# Nanobody substitutions against a bacterial DUF6883 protein

The target was a bacterial DUF6883 domain-containing protein, possibly represented here by a single domain.

Target sequence: MPNASEAEVPEAKIVRYLLNPNHRSGKSKAQFFLRHGFRSEEWAKLATALLQHASENEVTRREPTPLGERFVIDGLIALADGSTAMLRVVWFIETGETIARLATAYPVRSKRTTQ

The binder was a nanobody, with three variable loops, CDR1 to CDR3. Both chains were numbered sequentially.

Starting nanobody: EVQLVESGGGQVETGGSLRLSCQASGSNFEDYDMAWFRQRPGKEREFVATIRAIDGKTTYGSSVKGRFTISRDNAKSTVYLQMNSLKPEDTAVYYCYALSDFEESWGQGTQVTVSS

Structure prediction before any mutation:
């Protein structure tokens, strides 16, 4: 992801979406993060974890849109309760800009074969 | 999914003004980045303006900056394009566009014709 160290995590994306169990599109995502110890009053903890995740992992997929490009990053994250999950984090770089902003984040299963 | 319906197109003389509206149906309108695109005769669809959901930041295409203003009214689930100082090269079909995390939607378009 270009300029990953300068990526932005707006407070509203965390508080109004990823940690908001009443958000129509984000309810299950919010339930996941809240279950694992994240709290809106400490939204910066989740923001920091997401920025760390972006710095430590390779871009899995790039997806163009008419307004910019999405960068999909899959990687392990340490959650606030001490557990670990495979997290998909999606970042968006607006056309004509160079700095990504957080779009969404949610748990995904690791790709694996059976035992 | 969100449905988008544009209105306010029409014919206007050079130097005139028009205000386009785009009504969105659905909940959570405030979570969509909203934009206007246009397709001029014989050209590909091009970016005109966008307004971000998260902070309301606006961005404009270079050919319309200073003349066009995008705005939104979340209570009415509506995005607007105020077009001032219109020129013949602004003649196009104008499309409303909405983008969220995994959803995108286009309106059917409204014709704007600027006469000399």
């Amino acid at each position: 992801m270009p300029n990953a160290s300068e990526a932005e995590v707006p407070e509203a994306k965390i508080v109004r979406y990823l940690l908001n169990p009443n958000h129509r599109s984000g309810k299950s995502k919010a339930q996941f993060f809240l279950r694992h110890g994240f709290r809106s009053e400490e939204w910066a903890k989740l923001a920091t974890a997401l920025l760390q995740h972006a710095s430590e992992n390779e871009v899995t997929r790039r997806e163009p849109t008419p307004l910019g490009e999405r960068f999909v990053i899959d990687g392990l994250i340490a959650l606030a309760d001490g557990s670990t999950a495979m997290l998909r984090v999606v970042w968006f770089i607006e056309t004509g800009e160079t700095i990504a902003r957080l779009a969404t984040a949610y748990p995904v299963r690791s790709k694996r074969t059976t035992q | 999914e969100v449905q988008l319906v544009e209105s306010g197109g029409g014919q206007v003389e050079t130097g005139g003004s028009l205000r386009l509206s785009c009504q969105a149906s659905g909940s959570n309108f405030e979570d969509y980045d909203m934009a206007w695109f246009r397709q001029r005769p014989g050209k590909e669809r091009e970016f005109v303006a966008t307004i971000r959901a998260i902070d309301g930041k606006t961005t404009y295409g270079s050919s319309v900056k200073g003349r066009f203003t995008i705005s939104r009214d979340n209570a009415k689930s509506t995005v607007y394009l105020q077009m001032n100082s219109l020129k013949p090269e602004d003649t196009a079909v104008y499309y409303c566009y909405a983008l969220s995390d995994f959803e995108e939607s286009w309106g059917q378009g409204t014709q704007v014709t600027v006469s000399s």

The target site spanned helical residues such as Lys13, Arg16 and Lys29, strand residues such as Arg70, Phe92 and Thr104, and loops containing His23 to Ser25, Pro66 and Leu67. Every structure and binding outcome below was computed rather than measured. Each trial altered the best design so far, called the parent sequence.

## CDR2 and CDR3

Modeling in the first trial suggested that, upon Ile54Phe in CDR2, the binder gained affinity. Isoleucine had rested on target Pro10, Ala12 and Lys13, whereas phenylalanine lay against Lys13, Arg16 and Tyr17. An aromatic ring probably suited this patch of long basic side chains and tyrosine. Phe54 entered the parent sequence.

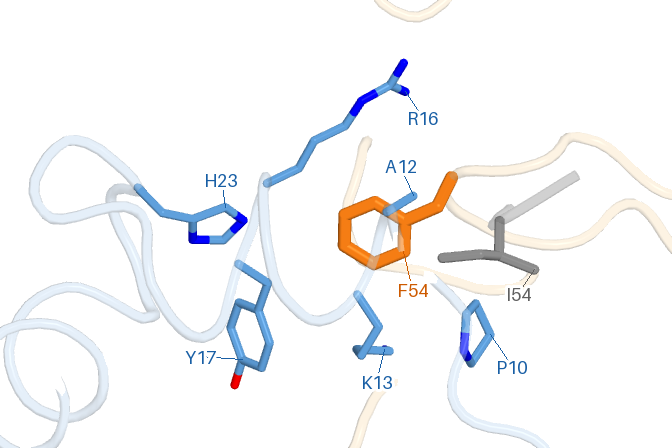
Ile54Phe near target Lys13, Arg16 and Tyr17, with the old side chain gray, the new one orange and target residues blue. Here and below, any dashes link polar atoms that lie close in one sampled model; a bond that most other predictions lack is treated as absent in the text.

Given Leu99Trp and Ser100Thr in CDR3, the binder was expected to bind worse. Leucine had contacted target Thr65, Leu67 and Phe92; tryptophan kept only Phe92 and leaned on Arg70. Threonine lost the backbone hydrogen bond that serine had made to target Arg70. Either change could have been responsible, and both were dropped.

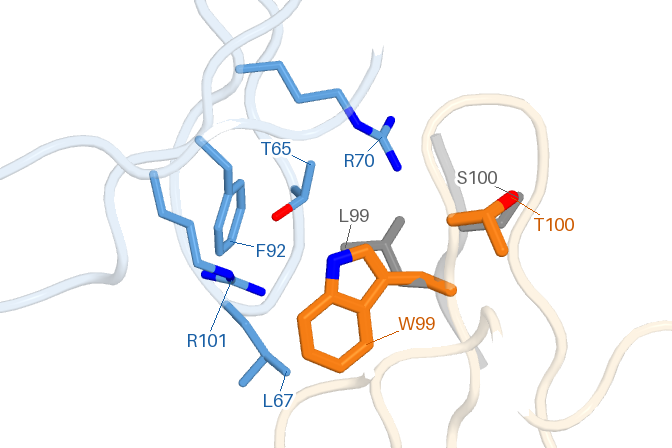
Leu99Trp and Ser100Thr near target Thr65, Leu67, Arg70 and Phe92.

Once Leu99Tyr and Asp101Glu were introduced in CDR3, the nanobody became a weaker predicted binder. Tyrosine hydrogen-bonded to target Arg70 but left Leu67 and Phe92. Glutamate gave up aspartate's bond to target Tyr17, and the backbone bonds from binder positions 100 and 101 to Arg70 disappeared. The pair was discarded.

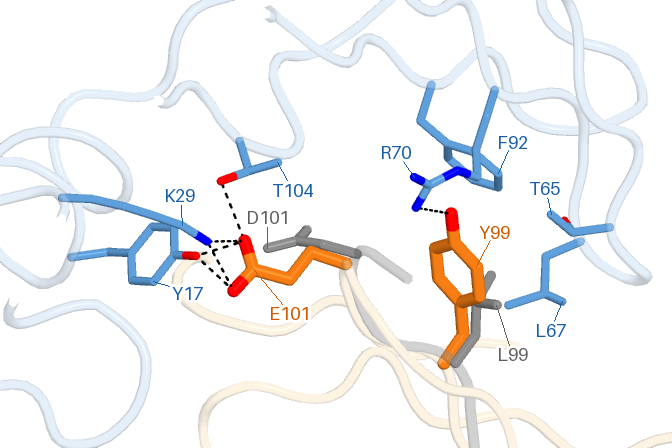
Leu99Tyr and Asp101Glu near target Tyr17, Leu67, Arg70 and Phe92.

In the next trial, Phe54Ile with Glu103Val in CDR3 lowered predicted binding, and neither was kept. Isoleucine made a backbone bond to target Arg16 but lost the ring's packing on Arg16 and Tyr17. Position 103 only grazed target Arg70 either way. The result agreed with a preference for phenylalanine at 54, although valine may have contributed.

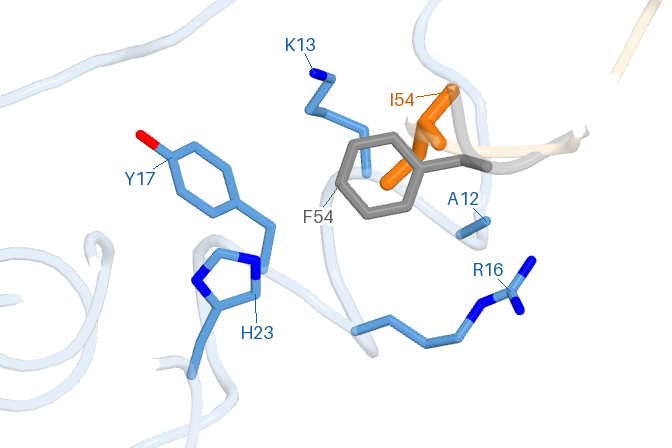
Phe54Ile near target Ala12, Lys13, Arg16 and Tyr17.

## The target's loops and neighboring strands

Relative to the parent sequence, Ala35Gly in CDR1 with Phe102Val in CDR3 made the modeled interaction weaker. Glycine lacked the methyl group that had touched target Leu67, and valine lost phenylalanine's packing on target Val90 and Tyr106. Both removed nonpolar contact without replacing it, a likely reason for the decline, and both were rejected.

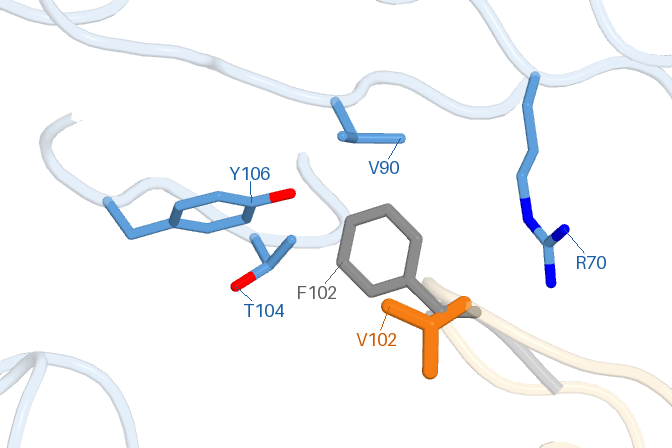
Phe102Val near target Arg70, Val90, Thr104 and Tyr106.

Modeling suggested that, upon Ala35Leu alone, the binder lost much of its affinity. No reliable bound arrangement emerged. Alanine already met target Leu67, so there was probably no room for a larger side chain, and alanine stayed.

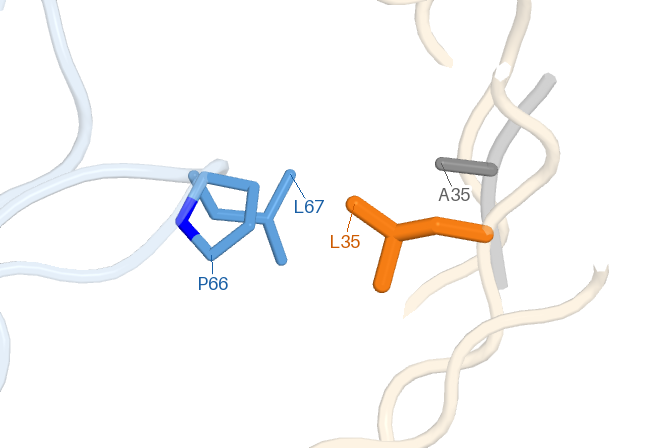
Ala35Leu near target Pro66 and Leu67.

With Asn28Val in CDR1 and Ser100Pro, the binder was predicted to bind less well. Valine packed against target Arg24 and Ser25 but could not reproduce asparagine's hydrogen bond to Ser25. Proline preserved the backbone bond to target Arg70, though it may have constrained the loop unfavorably. Neither was retained.

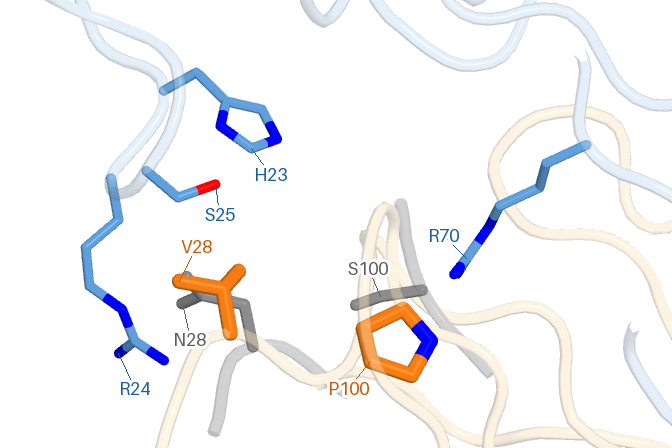
Asn28Val and Ser100Pro near target Arg24, Ser25 and Arg70.

Once Leu99Tyr was combined with Glu104Lys in CDR3, the nanobody became a much weaker binder in the model. Tyrosine again bonded to target Arg70 and left Leu67. Lysine lost glutamate's marginal contact with target Pro66, and adding positive charge near a largely basic site may have compounded the damage. The parent sequence stood.

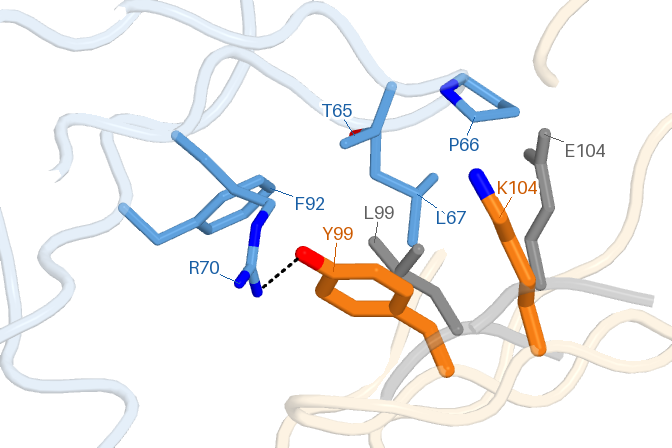
Leu99Tyr and Glu104Lys near target Pro66, Leu67, Arg70 and Phe92.

Here Thr50Arg in CDR2 kept predicted binding about steady and was not adopted. Threonine had scarcely reached target Leu67; arginine packed against it and formed a salt bridge with target Glu94. Binder Phe54 meanwhile lost target Tyr17, which perhaps offset the gain.

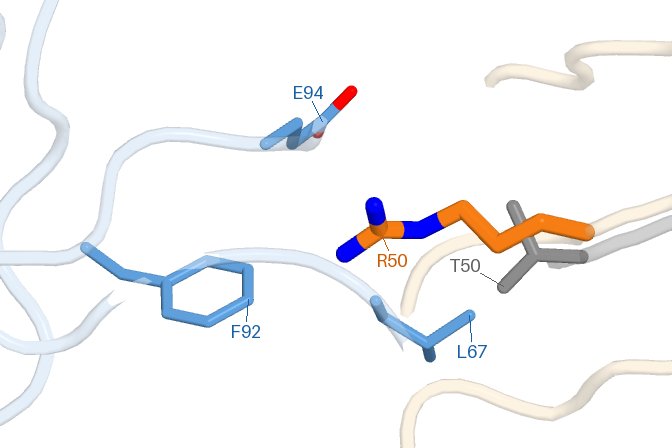
Thr50Arg near target Leu67, Phe92 and Glu94.

Compared with the parent sequence, Asn28His with Ser100Tyr weakened the computed interaction. Histidine touched target Ser25 without asparagine's hydrogen bond. Tyrosine bonded to target Tyr17 and Ser25 in place of the backbone bond to Arg70, while binder Phe102 shifted off target Tyr106. The added bulk may have displaced CDR3, and the pair was set aside.

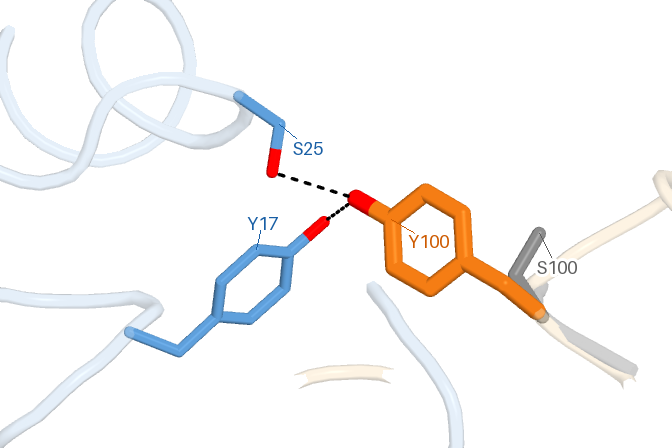
Ser100Tyr near target Tyr17 and Ser25.

Modeling indicated that, upon Ala53Pro in CDR2 and Ser100Gly, the binder gained affinity, and both joined the parent sequence. Alanine had made no lasting contact, and proline only brushed target Arg101. Glycine kept the backbone bond to target Arg70, and binder Arg52 gained a salt bridge with target Glu8, but other contacts were lost. The contacts did not clearly explain the result; altered loop geometry was one possibility.

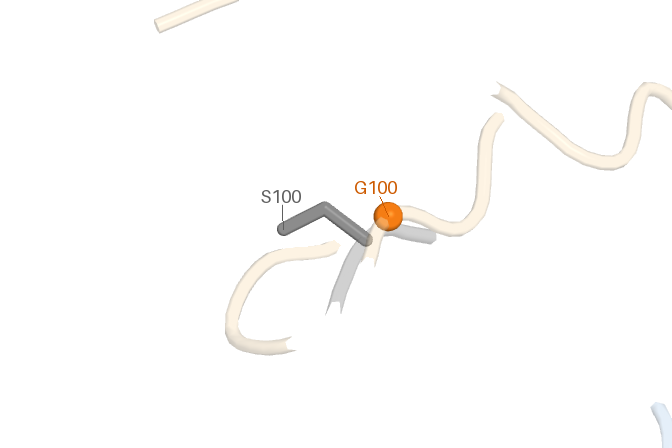
Ser100Gly, with no target residue close enough to be drawn.

Given Ser27Pro and Asp33Asn in CDR1, the binder was expected to bind no differently, so neither was kept. Proline rested on target Arg24 as serine had. Asparagine gave up a salt bridge with target Arg101 but also removed a negative charge close to target Glu94, and these effects may have canceled.

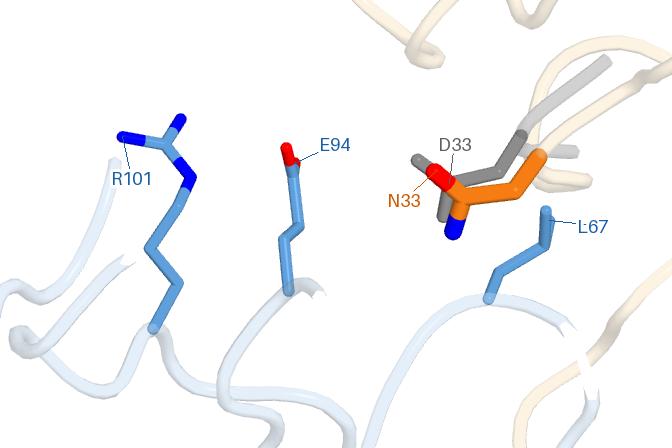
Asp33Asn near target Leu67, Glu94 and Arg101.

## The nonpolar patch and its charged surroundings

Once Leu99Ala was introduced, the nanobody became a far weaker predicted binder. Alanine could not reach target Thr65, Leu67 or Phe92, and binder Phe102 lost target Thr104 and Tyr106. This single substitution showed the importance of Leu99, which was retained. With the earlier aromatic variants, it suggested that shape mattered as well as size.

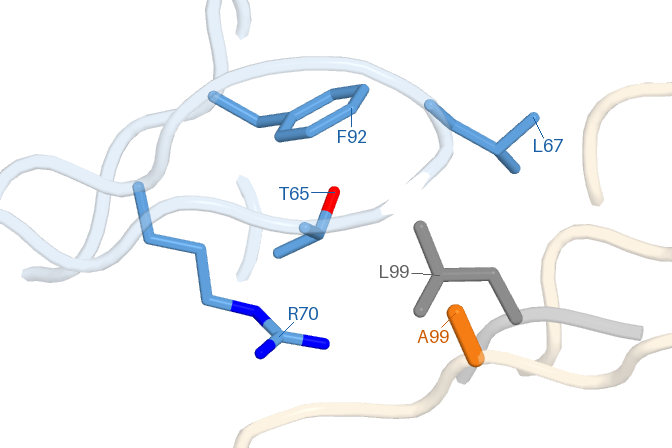
Leu99Ala near target Thr65, Leu67, Arg70 and Phe92.

In the following trial, Glu30Asp in CDR1 left modeled binding about level. The shorter acid lost glutamate's salt bridge with target Arg16, implying that this pairing contributed little. Glu30 remained.

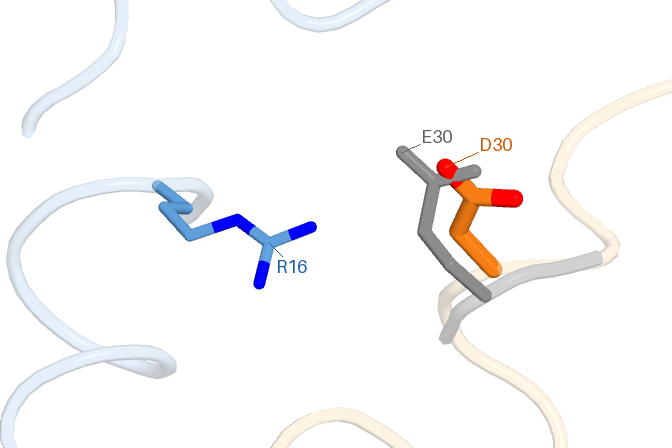
Glu30Asp near target Arg16.

Relative to the parent sequence, Asp101Glu alone made the predicted interaction neither stronger nor weaker, and was not adopted. Glutamate traded a salt bridge with target Lys13 for one with Lys29, kept the bond to Tyr17, and bonded to Thr104 instead of Arg70. This tolerance pointed toward Leu99Tyr as the problem in their earlier pairing, although the parent sequence had since changed.

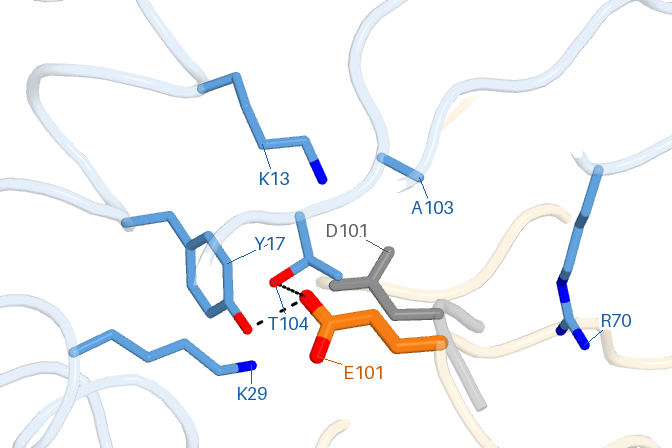
Asp101Glu near target Lys13, Tyr17, Lys29 and Thr104.

Modeling suggested that, upon Tyr97Glu in CDR3, the binder lost a great deal of affinity, and no dependable complex was found. Tyrosine had covered target Pro66 and Leu67, a nonpolar surface that would poorly accommodate a carboxylate. Tyr97 stayed.

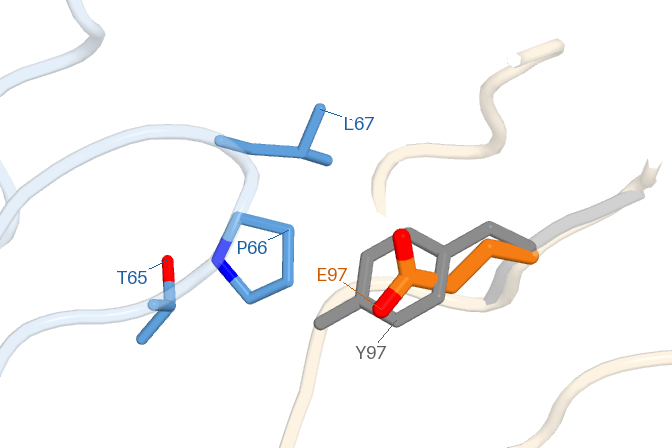
Tyr97Glu, laid onto the earlier design's pose, near target Thr65, Pro66 and Leu67.

With Phe54Arg and Tyr97Asn, the binder was expected to bind far worse, and its placement was uncertain. Arginine would have brought positive charge to where Phe54 met target Ala12 and Arg16, while asparagine would have removed the ring covering target Pro66 and Leu67. Their effects could not be separated, and both were dropped.

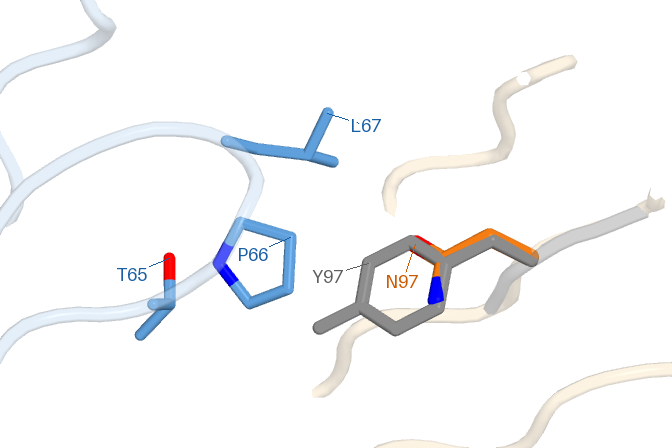
Tyr97Asn, laid onto the earlier design's pose, near target Thr65, Pro66 and Leu67.

Once Ala35Leu and Tyr97Phe were introduced together, the nanobody became a much weaker predicted binder, with no trustworthy pose at target Pro66 and Leu67. Ala35Leu had done the same alone, so this rejected pair revealed little about whether Tyr97 needed its hydroxyl group.

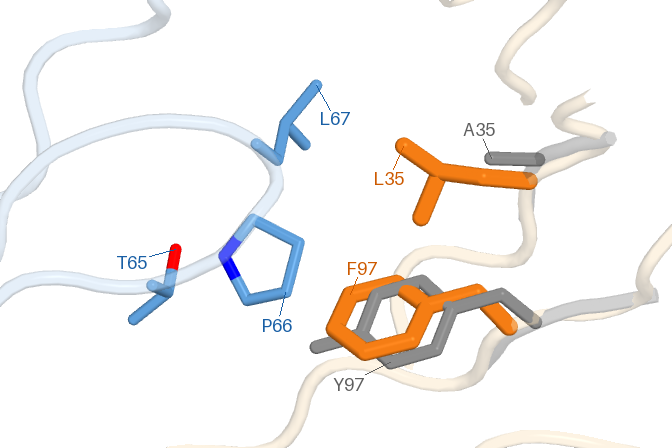
Ala35Leu and Tyr97Phe near target Thr65, Pro66 and Leu67.

Here Asp101Gly with Phe102Asp raised predicted binding, and both were kept. Glycine surrendered aspartate's links to target Lys13, Tyr17 and Arg70. Asp102 lost the ring's contacts with target Val90 and Tyr106, but stayed against Thr104 and formed a salt bridge with Lys29, while binder Glu103 gained a backbone bond to Arg70. A more flexible loop may have placed its acid better, though neither substitution was tested alone.

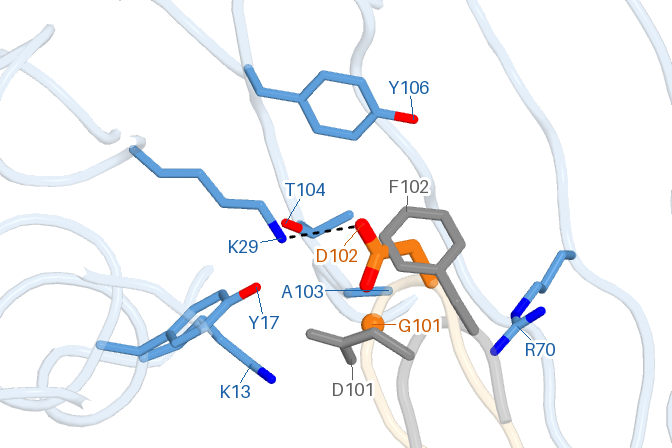
Asp101Gly and Phe102Asp near target Lys13, Lys29, Arg70 and Thr104.

## The assembled interface

The best design carried Ala53Pro, Ile54Phe, Ser100Gly, Asp101Gly and Phe102Asp. It was predicted to bind far better than the starting nanobody, with a confidently modeled interface.

Final nanobody: EVQLVESGGGQVETGGSLRLSCQASGSNFEDYDMAWFRQRPGKEREFVATIRPFDGKTTYGSSVKGRFTISRDNAKSTVYLQMNSLKPEDTAVYYCYALGGDEESWGQGTQVTVSS

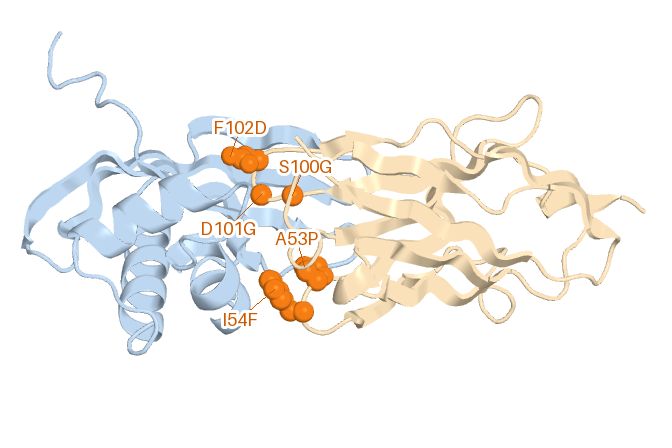
The final complex, with the target pale blue, the binder pale orange and side chains that differ from the start as orange spheres.

The predictions favored a close nonpolar fit around target Pro66 and Leu67: a small alanine at binder position 35, a tyrosine ring at 97, and leucine at 99 reaching target Phe92. Framework Phe37, Phe47 and Trp106 completed this surface but were never varied. Against the target helix bearing Lys13 and Arg16, phenylalanine was preferred at binder position 54. In CDR3, paired substitutions favored glycines at 100 and 101, with backbone bonds from positions 100 and 103 to target Arg70 and an acid at 102 facing target Lys29.

The predictions argued against enlarging position 35, shrinking 99 or placing an acid at 97. Less certainly, they also disfavored aromatic residues at 99, bulkier residues at 100 and replacement of Asn28. Salt bridges at binder positions 30, 33 and 50 came or went with little net predicted effect, so the models gave priority to the fit around target Leu67.